A nanobody against a VapC family toxin

The target is a type II toxin-antitoxin system VapC family toxin from Bacteroidota: MILLDTNILIEIIRKNGEIIRKCDDLGTSNLAISSITRYEFLLGSRDKKSFTDNLRFVGKFQTIPINEEIDMVFSHLCEKYALSHRPSIPDILIAATVLHHAYLLYTLNTRDFRFIPDIQFVI

The starting binder is a nanobody, numbered sequentially along its chain: QVQLVESGGGLVQPRGSLRLSCAASGFTSTGYLISWYRQAPGKEREMVSTINTRYGIKNYSDSVKGRFTISRDNAKNTVYLHMNSLKPEDTAVYYCNARRGLENPWGQGTQVTVSS

A model of the two together, with the target as the first chain:
Amino acid sequence: MILLDTNILIEIIRKNGEIIRKCDDLGTSNLAISSITRYEFLLGSRDKKSFTDNLRFVGKFQTIPINEEIDMVFSHLCEKYALSHRPSIPDILIAATVLHHAYLLYTLNTRDFRFIPDIQFVI
Amino acid sequence: QVQLVESGGGLVQPRGSLRLSCAASGFTSTGYLISWYRQAPGKEREMVSTINTRYGIKNYSDSVKGRFTISRDNAKNTVYLHMNSLKPEDTAVYYCNARRGLENPWGQGTQVTVSS
């Protein structure tokens, strides 16, 4: 399984051929999004029509919920990195999801996650 | 290539105990979600228990919670399922699964039979 970040979803909507080809090569059944990414993407909608279109779009992906096990990993990462890196809550929740499920992360901003050494990225 | 071998299945009386083993080769000792699944005849495969090998975080299905314990021996690269208070409805083929990224290998399974 591969967890997509919001910036990847945006590039798919923008019809970025390189990103779309990469997703096709990885296999669409292997692609998932966090609940956090789902709603971050939906909250970016400008009007009711775009919200409806975006809802249909994200419905094509498996949504990975935040559960008790992910919350435990999230708490550990926050305790470890809160003062040293002051990471954003959404990014740490995505990291916790990836680390708990042993997924790959597909994002355009790998630098935002590199301080967590155990994350495996789609290159 | 990751390979998984289950062992420890057998015939046991109700309220008895068994220990299943999932021995892994071809990968490091961390970075996997290791799972036990089971499939009874004519039923869908269901999750029994999971362990995250990096954080040691464990999960159990409601049907086995309090009776089964998952554990890991990092030195032996082996995950155990300790099954206590066994019931006839625990009769199934038990499978080990390991996930990391696109890697998702399964073992061949081990039969557990609880006599009625």

Every structure and binding outcome here comes from computation, not experiment.

Round 1 makes G101L/L102Y in CDR3. The binder's G101 forms backbone hydrogen bonds with target M1 and A102, and its L102 packs against target I2 and N30. The pair is predicted to destabilize binding, and the starting design remains the parent. The variant has no reliable pose. Larger side chains may crowd the close approach that backbone pairing requires, though either substitution could be responsible.

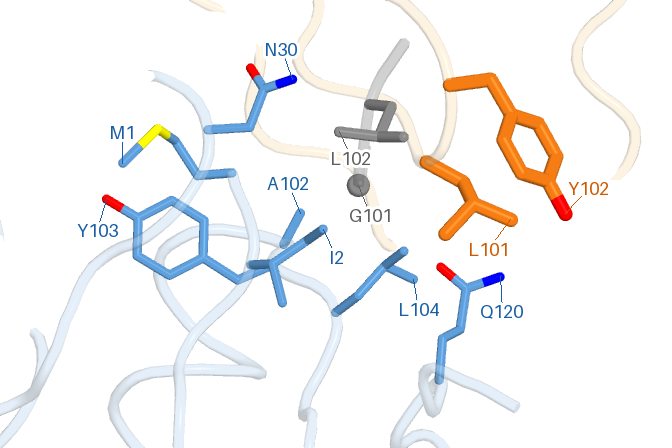
G101L/L102Y laid onto the parent's pose near target M1, I2, N30 and A102, with old side chains gray, new ones orange and target residues blue. Each close-up shows one of several predicted models, with close polar atoms joined by dashes; the text follows the consensus of the predictions, so the two can differ.

Round 2 tries G31N in CDR1, where the glycine only grazes target A102. Were the binder to take it on, the predicted result would be weaker binding, so the parent stands. The variant cannot be placed with confidence, and so faint an original contact offers no explanation.

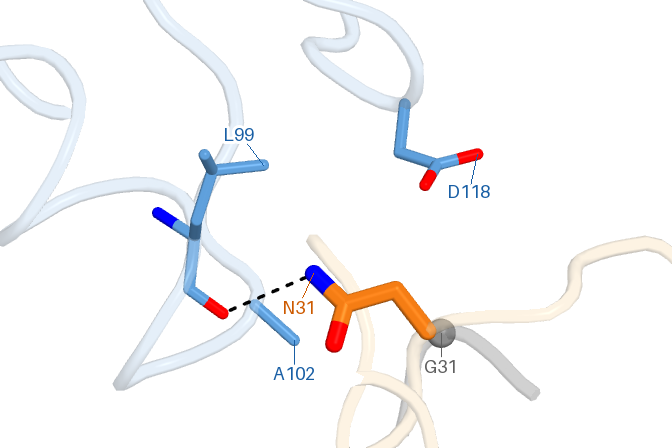
G31N with target L99, A102 and D118.

Round 3 combines Y32G/I57V. The binder's Y32, in CDR1, brushes target A102, while I57, in CDR2, rests on the target's helical E69, M72 and V73. The combination disfavors predicted binding and is dropped. No dependable pose emerges. Replacing a ring with glycine could loosen CDR1, but the two effects cannot be separated.

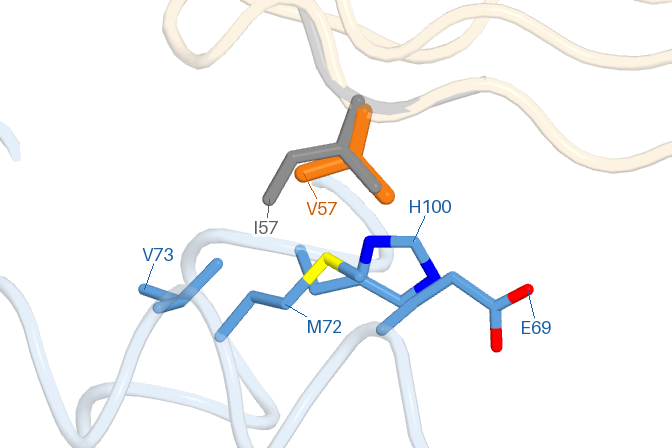
I57V laid onto the parent's pose beside target E69, M72, V73 and H100.

Round 4 makes I57V/R99Q, shortening the same isoleucine and replacing a CDR3 arginine that lies against target Y103. The computed verdict is strongly stabilizing for binding, and this variant becomes the parent. V57 keeps target E69 and M72 but lets go of V73, while Q99 lightly touches target M1, H101, A102 and Y103. Binder Y55 gains a hydrogen bond to target D118, and binder N59 loses one to target E69. A shorter, neutral residue at 99 may sit more easily beside the target's N-terminus, although this round cannot divide the credit.

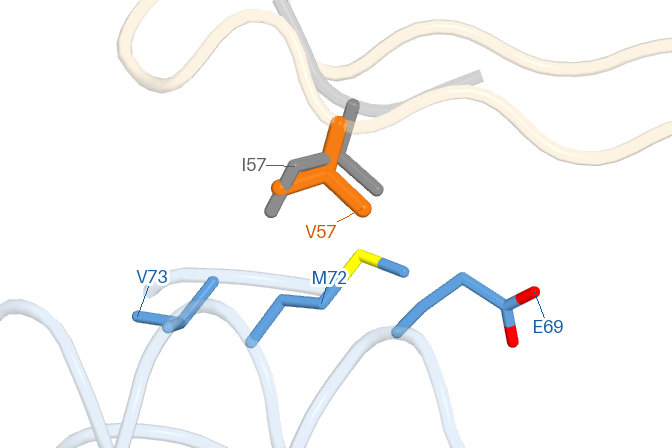
I57V with target E69, M72 and V73.

Round 5 tests R100S, at a CDR3 arginine that packs against target A102. With it, the binder would be expected to lose affinity, and the parent is kept. Serine only skims target A102 and Q120. Binder T30 now meets target Q120, and binder N59 recovers its hydrogen bond to target E69. Serine may offer too little nonpolar surface, but these mixed changes leave the cause uncertain.

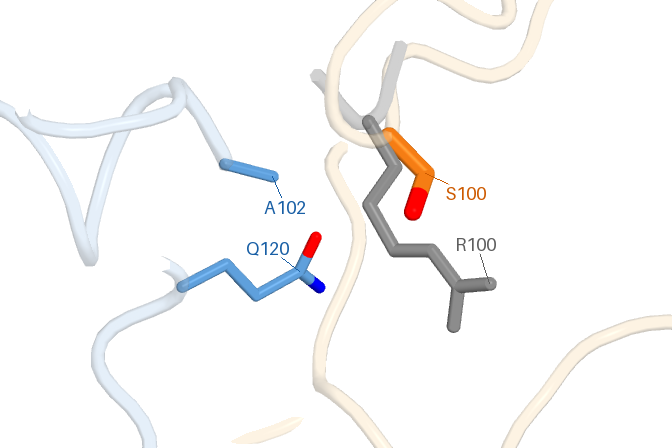
R100S with target A102 and Q120.

Round 6 introduces R54K/N59Y in CDR2. The binder's R54 packs on target D118 and forms a salt bridge with it, while N59 lies against target E69. Together they strongly disfavor modelled binding and are discarded. There is no trustworthy pose. Lysine may alter the salt bridge's geometry, or tyrosine may be too large for its place.

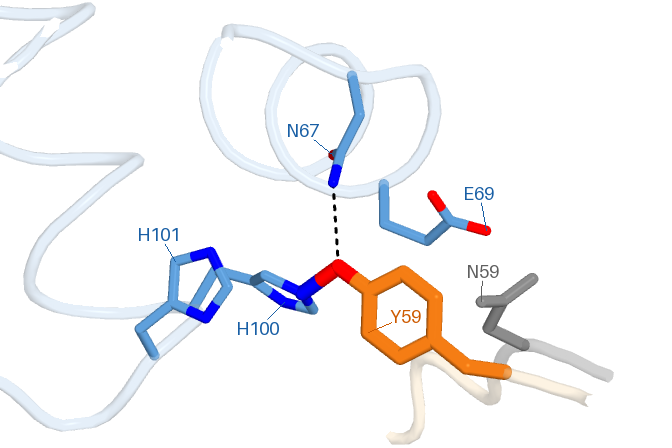
N59Y with target N67, E69, H100 and H101.

Round 7 pairs K58R/R100L. The binder's K58, in CDR2, has only a glancing contact with target E69, and R100 leans on target A102. The pair is predicted to be severely destabilizing for binding, so the parent is unchanged. The complex cannot be modelled confidently, and these modest original contacts do not account for so large a loss.

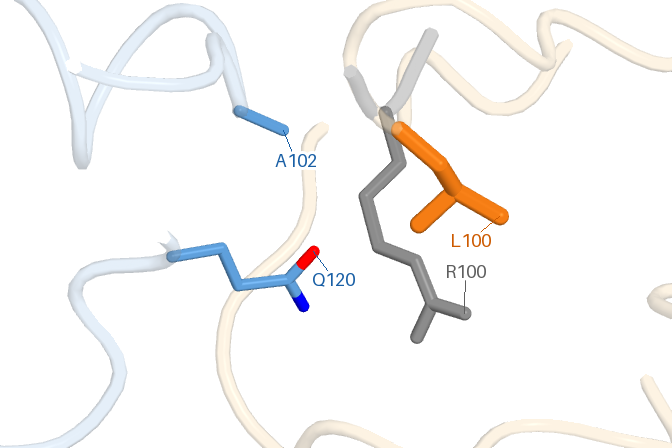
R100L with target A102 and Q120.

Round 8 makes V57R/L102F. The binder's valine sits on target E69 and M72, and its leucine on target I2 and N30. Adopting both would bring a large loss of predicted binding, and neither is kept. No reliable pose is found. Arginine could in principle pair with target E69, but both substitutions add bulk where compact aliphatic side chains may fit better.

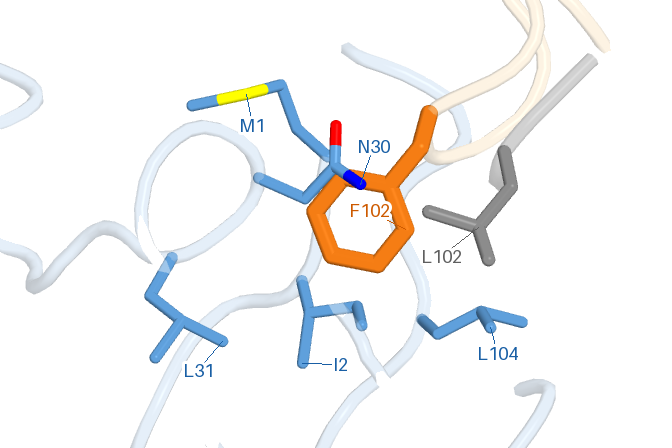
L102F laid onto the parent's pose among target M1, I2, N30, L31 and L104.

Round 9 tries R54L/V57E, at the binder's salt bridge to target D118 and its contact with target E69 and M72. These CDR2 substitutions weigh heavily against predicted binding and are set aside. The pose is again uncertain. Leucine cannot pair with an aspartate, and glutamate would bring negative charge toward target E69, so either could plausibly do harm.

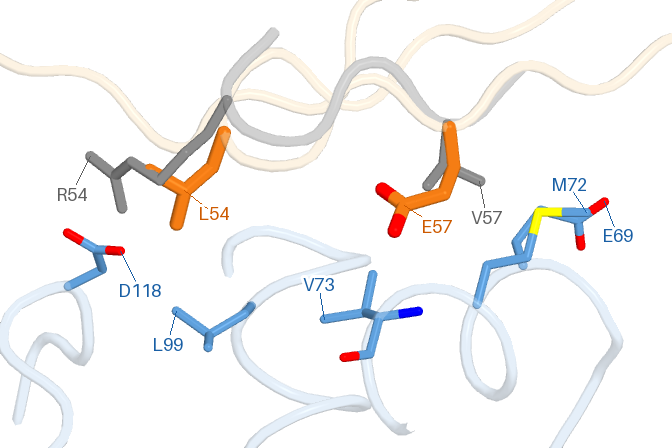
R54L/V57E laid onto the parent's pose near target E69, M72, V73, L99 and D118.

Round 10 returns to G31N, now in the parent carrying I57V/R99Q, where the glycine still just reaches target A102. The substitution is computed to stabilize binding and is carried forward. N31 hydrogen bonds to the backbone of target L99, and binder R100 gains a hydrogen bond to target Q120. The new amide probably helps anchor CDR1 at the end of a target helix. The contrast with round 2 suggests that its value depends on the surrounding interface.

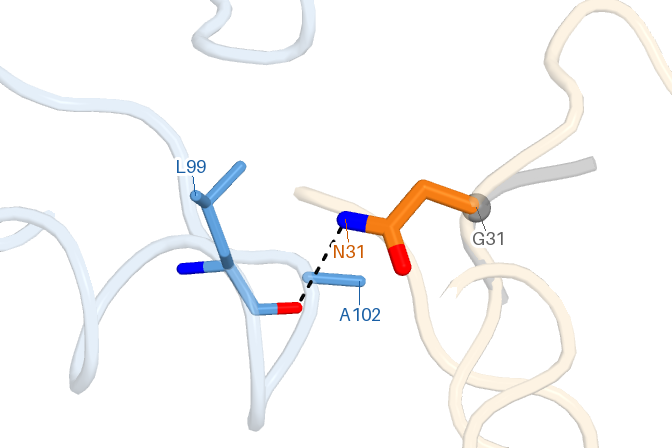
G31N with target L99 and A102.

Round 11 examines R54K alone, at the arginine that pairs with target D118. Were the binder to accept it, predicted binding would fall steeply, so the parent stays. The variant has no convincing pose. Positive charge alone appears insufficient: arginine's flat guanidinium group reaches farther and offers more hydrogen bond donors than lysine's amine. This substitution may also be enough to explain round 6.

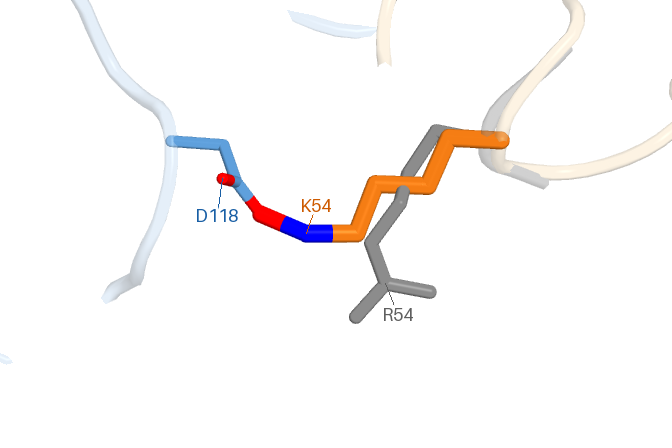
R54K with target D118.

Round 12 makes L102K, at the CDR3 leucine lying against target I2 and N30. It sharply disfavors computed binding and is not retained. Lysine makes only faint contact with target M1, I2 and L26, and binder Y55 loses its hydrogen bond to target D118. A flexible, charged side chain is probably a poor replacement for a branched hydrocarbon against the target's isoleucine.

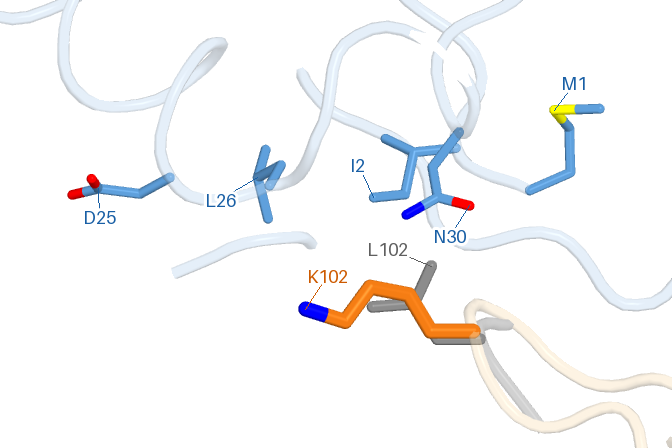
L102K with target M1, I2, D25, L26 and N30.

Round 13 combines L33R/Q99R. The binder's L33, in CDR1, packs on target H101, and in this parent Q99 hydrogen bonds to that histidine's backbone. The predicted verdict is strongly destabilizing for binding, and the parent holds. R33 forms a hydrogen bond to target H101, but R99 merely brushes target H101 and A102. Binder T30 and N31 gain contacts with target D118, while binder Y55 loses its bond to it. Two long cations around one histidine may disturb the fit more than the new contacts repay.

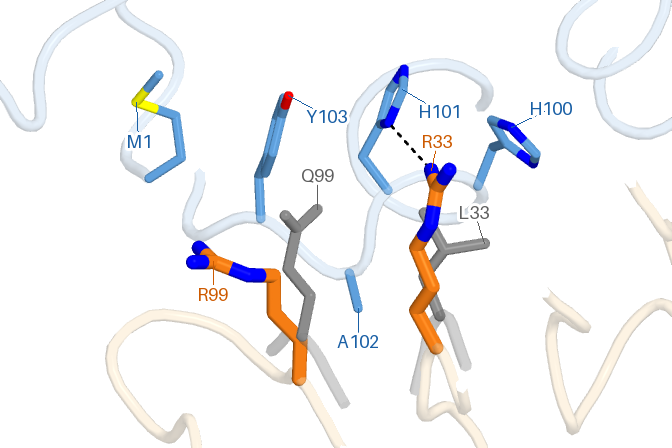
L33R/Q99R with target M1, H100, H101, A102 and Y103.

Round 14 introduces Y32I/R100I. The binder's Y32 grazes target A102, while R100 packs on it and hydrogen bonds to target Q120. Taking on both would improve predicted binding, and the variant becomes the parent. Each isoleucine touches target A102 only lightly. Binder Q99 exchanges its bond to the target H101 backbone for packing on target Y103, and binder L102 now also reaches target L104. The benefit may be indirect, with beta-branched residues shaping the loops so that their neighbors pack better, but neither substitution is tested alone.

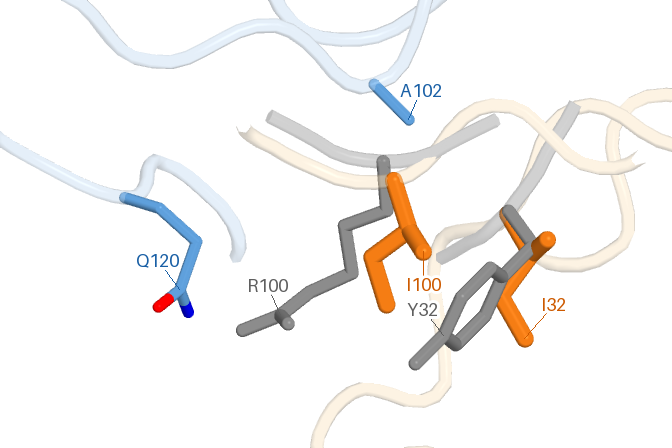
Y32I/R100I with target A102 and Q120.

Round 15 makes N52L/V57H in CDR2. The binder's N52 hydrogen bonds to the backbone of target L99 and H100, and V57 covers target E69 and M72. The pair greatly disfavors modelled binding and is dropped. No pose can be assigned with confidence. Leucine cannot supply the amide's hydrogen bonds, and histidine may crowd the target helix.

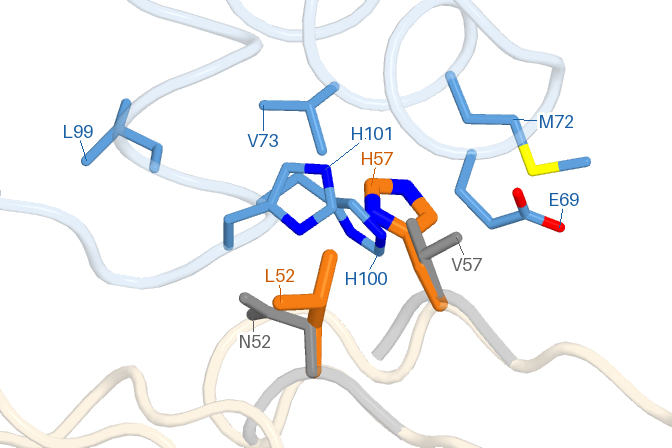
N52L/V57H laid onto the parent's pose near target E69, M72, V73, L99, H100 and H101.

Round 16 tests Q99R by itself, where the glutamine now rests on target Y103. It is predicted to be strongly destabilizing for binding, and the parent is retained. Arginine still packs on target Y103, binder N59 gains a hydrogen bond to target E69, and binder L102 gains contact with target M1. These contacts do not explain the loss, which may instead reflect the cost of accommodating a charge. The result suggests that R99Q contributed to the gain in round 4.

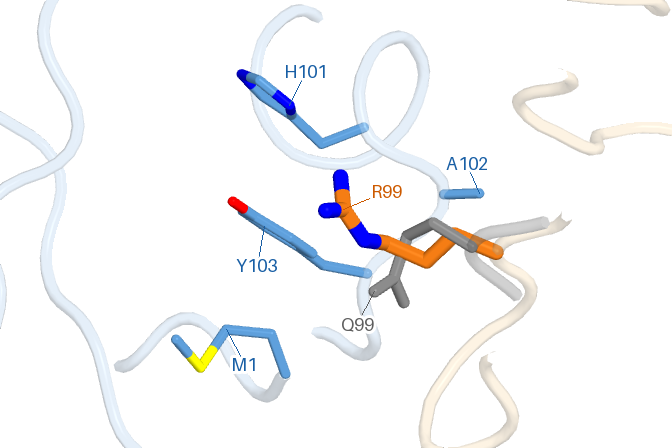
Q99R with target M1, H101, A102 and Y103.

Round 17 makes I34M/Q99R, joining that replacement of the glutamine on target Y103 to one at a CDR1 isoleucine with no steady target contact. With both, the binder would be expected to bind less well, so the parent stands. M34 likewise makes no steady contact, and R99 stays on target Y103. Binder N31 adds packing on target L99, and binder L102 on target M1. The loss is milder than with Q99R alone, perhaps because methionine shifts CDR1 from within.

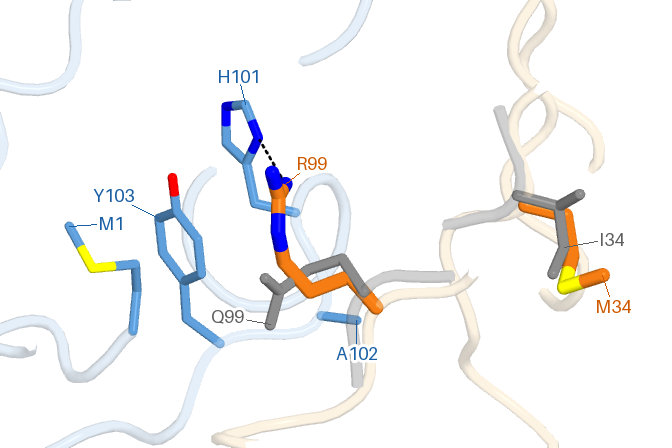
I34M/Q99R with target M1, H101, A102 and Y103.

Round 18 tries Y55W/N59D in CDR2. The binder's Y55 packs on target V73, H76 and L99 and hydrogen bonds to target D118, while N59 lies against target E69. The pair strongly disfavors predicted binding and is not adopted. Tryptophan keeps the packing and extends it to target L77, but lacks the bond to D118. D59 places a negative charge beside target E69, although binder R54 no longer sits near the like charge of target K80. The lost bond and new repulsion probably outweigh these gains, in unknown shares.

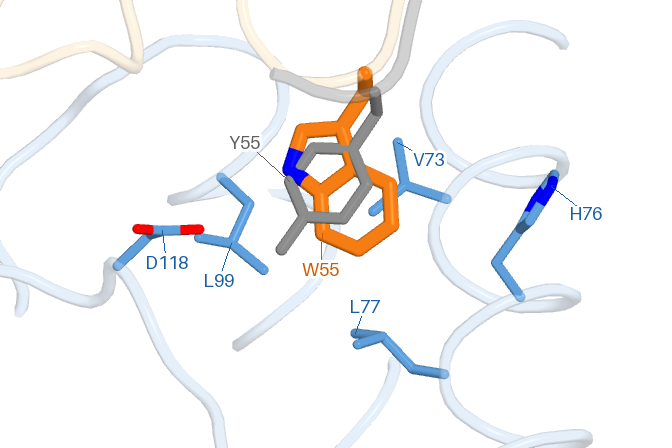
Y55W with target V73, H76, L77, L99 and D118.

The best design overall is the parent from round 14, which carries G31N/Y32I/I57V/R99Q/R100I. It has a confidently modelled interface and is predicted to bind far better than the starting nanobody.

Its sequence is: QVQLVESGGGLVQPRGSLRLSCAASGFTSTNILISWYRQAPGKEREMVSTINTRYGVKNYSDSVKGRFTISRDNAKNTVYLHMNSLKPEDTAVYYCNAQIGLENPWGQGTQVTVSS

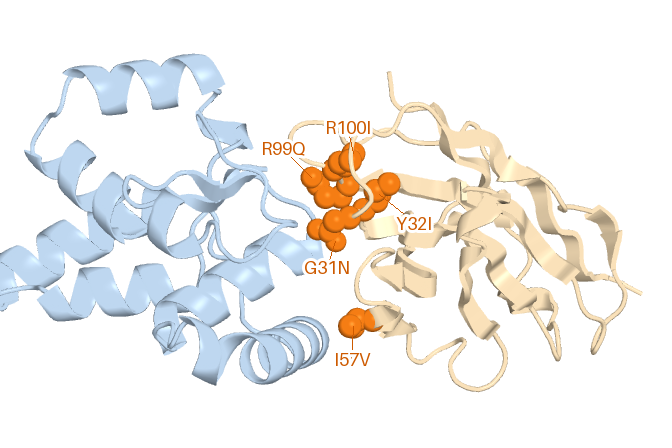
The whole final complex, with the target pale blue, the binder pale orange and side chains that differ from the start as orange spheres.

The predictions favor a binder that grips the target's helices with CDR1 and CDR2 and meets its N-terminus and the loop around A102 with CDR3. The clearest preferences come from single substitutions. Binder position 54 favors arginine for target D118, even with target K80 nearby, and lysine is a poor stand-in. Position 99 favors neutral glutamine over arginine against target Y103. Position 102 favors leucine over lysine against target I2, N30 and L104. Asparagine at 31, bonding to the target L99 backbone, helps in the parent carrying I57V/R99Q, though not in the starting design.

Other preferences rest on paired substitutions and are less certain. The favored binder keeps L33 on target H101, N52 bonded to the backbone of target L99 and H100, and G101 paired with the backbone of target M1 and A102. Its Y55 offers both a ring for target V73, H76 and L99 and a hydroxyl for target D118. Compact V57 covers target E69 and M72, and neutral N59 sits beside E69. Isoleucines at binder 32 and 100 are favored together, whereas serine at 100 fares worse than arginine.

The predictions discourage acidic side chains facing target E69, extra bulk at binder 57, 101 and 102, and positive charge at binder 99 and 102. They also show that an added contact need not improve a design.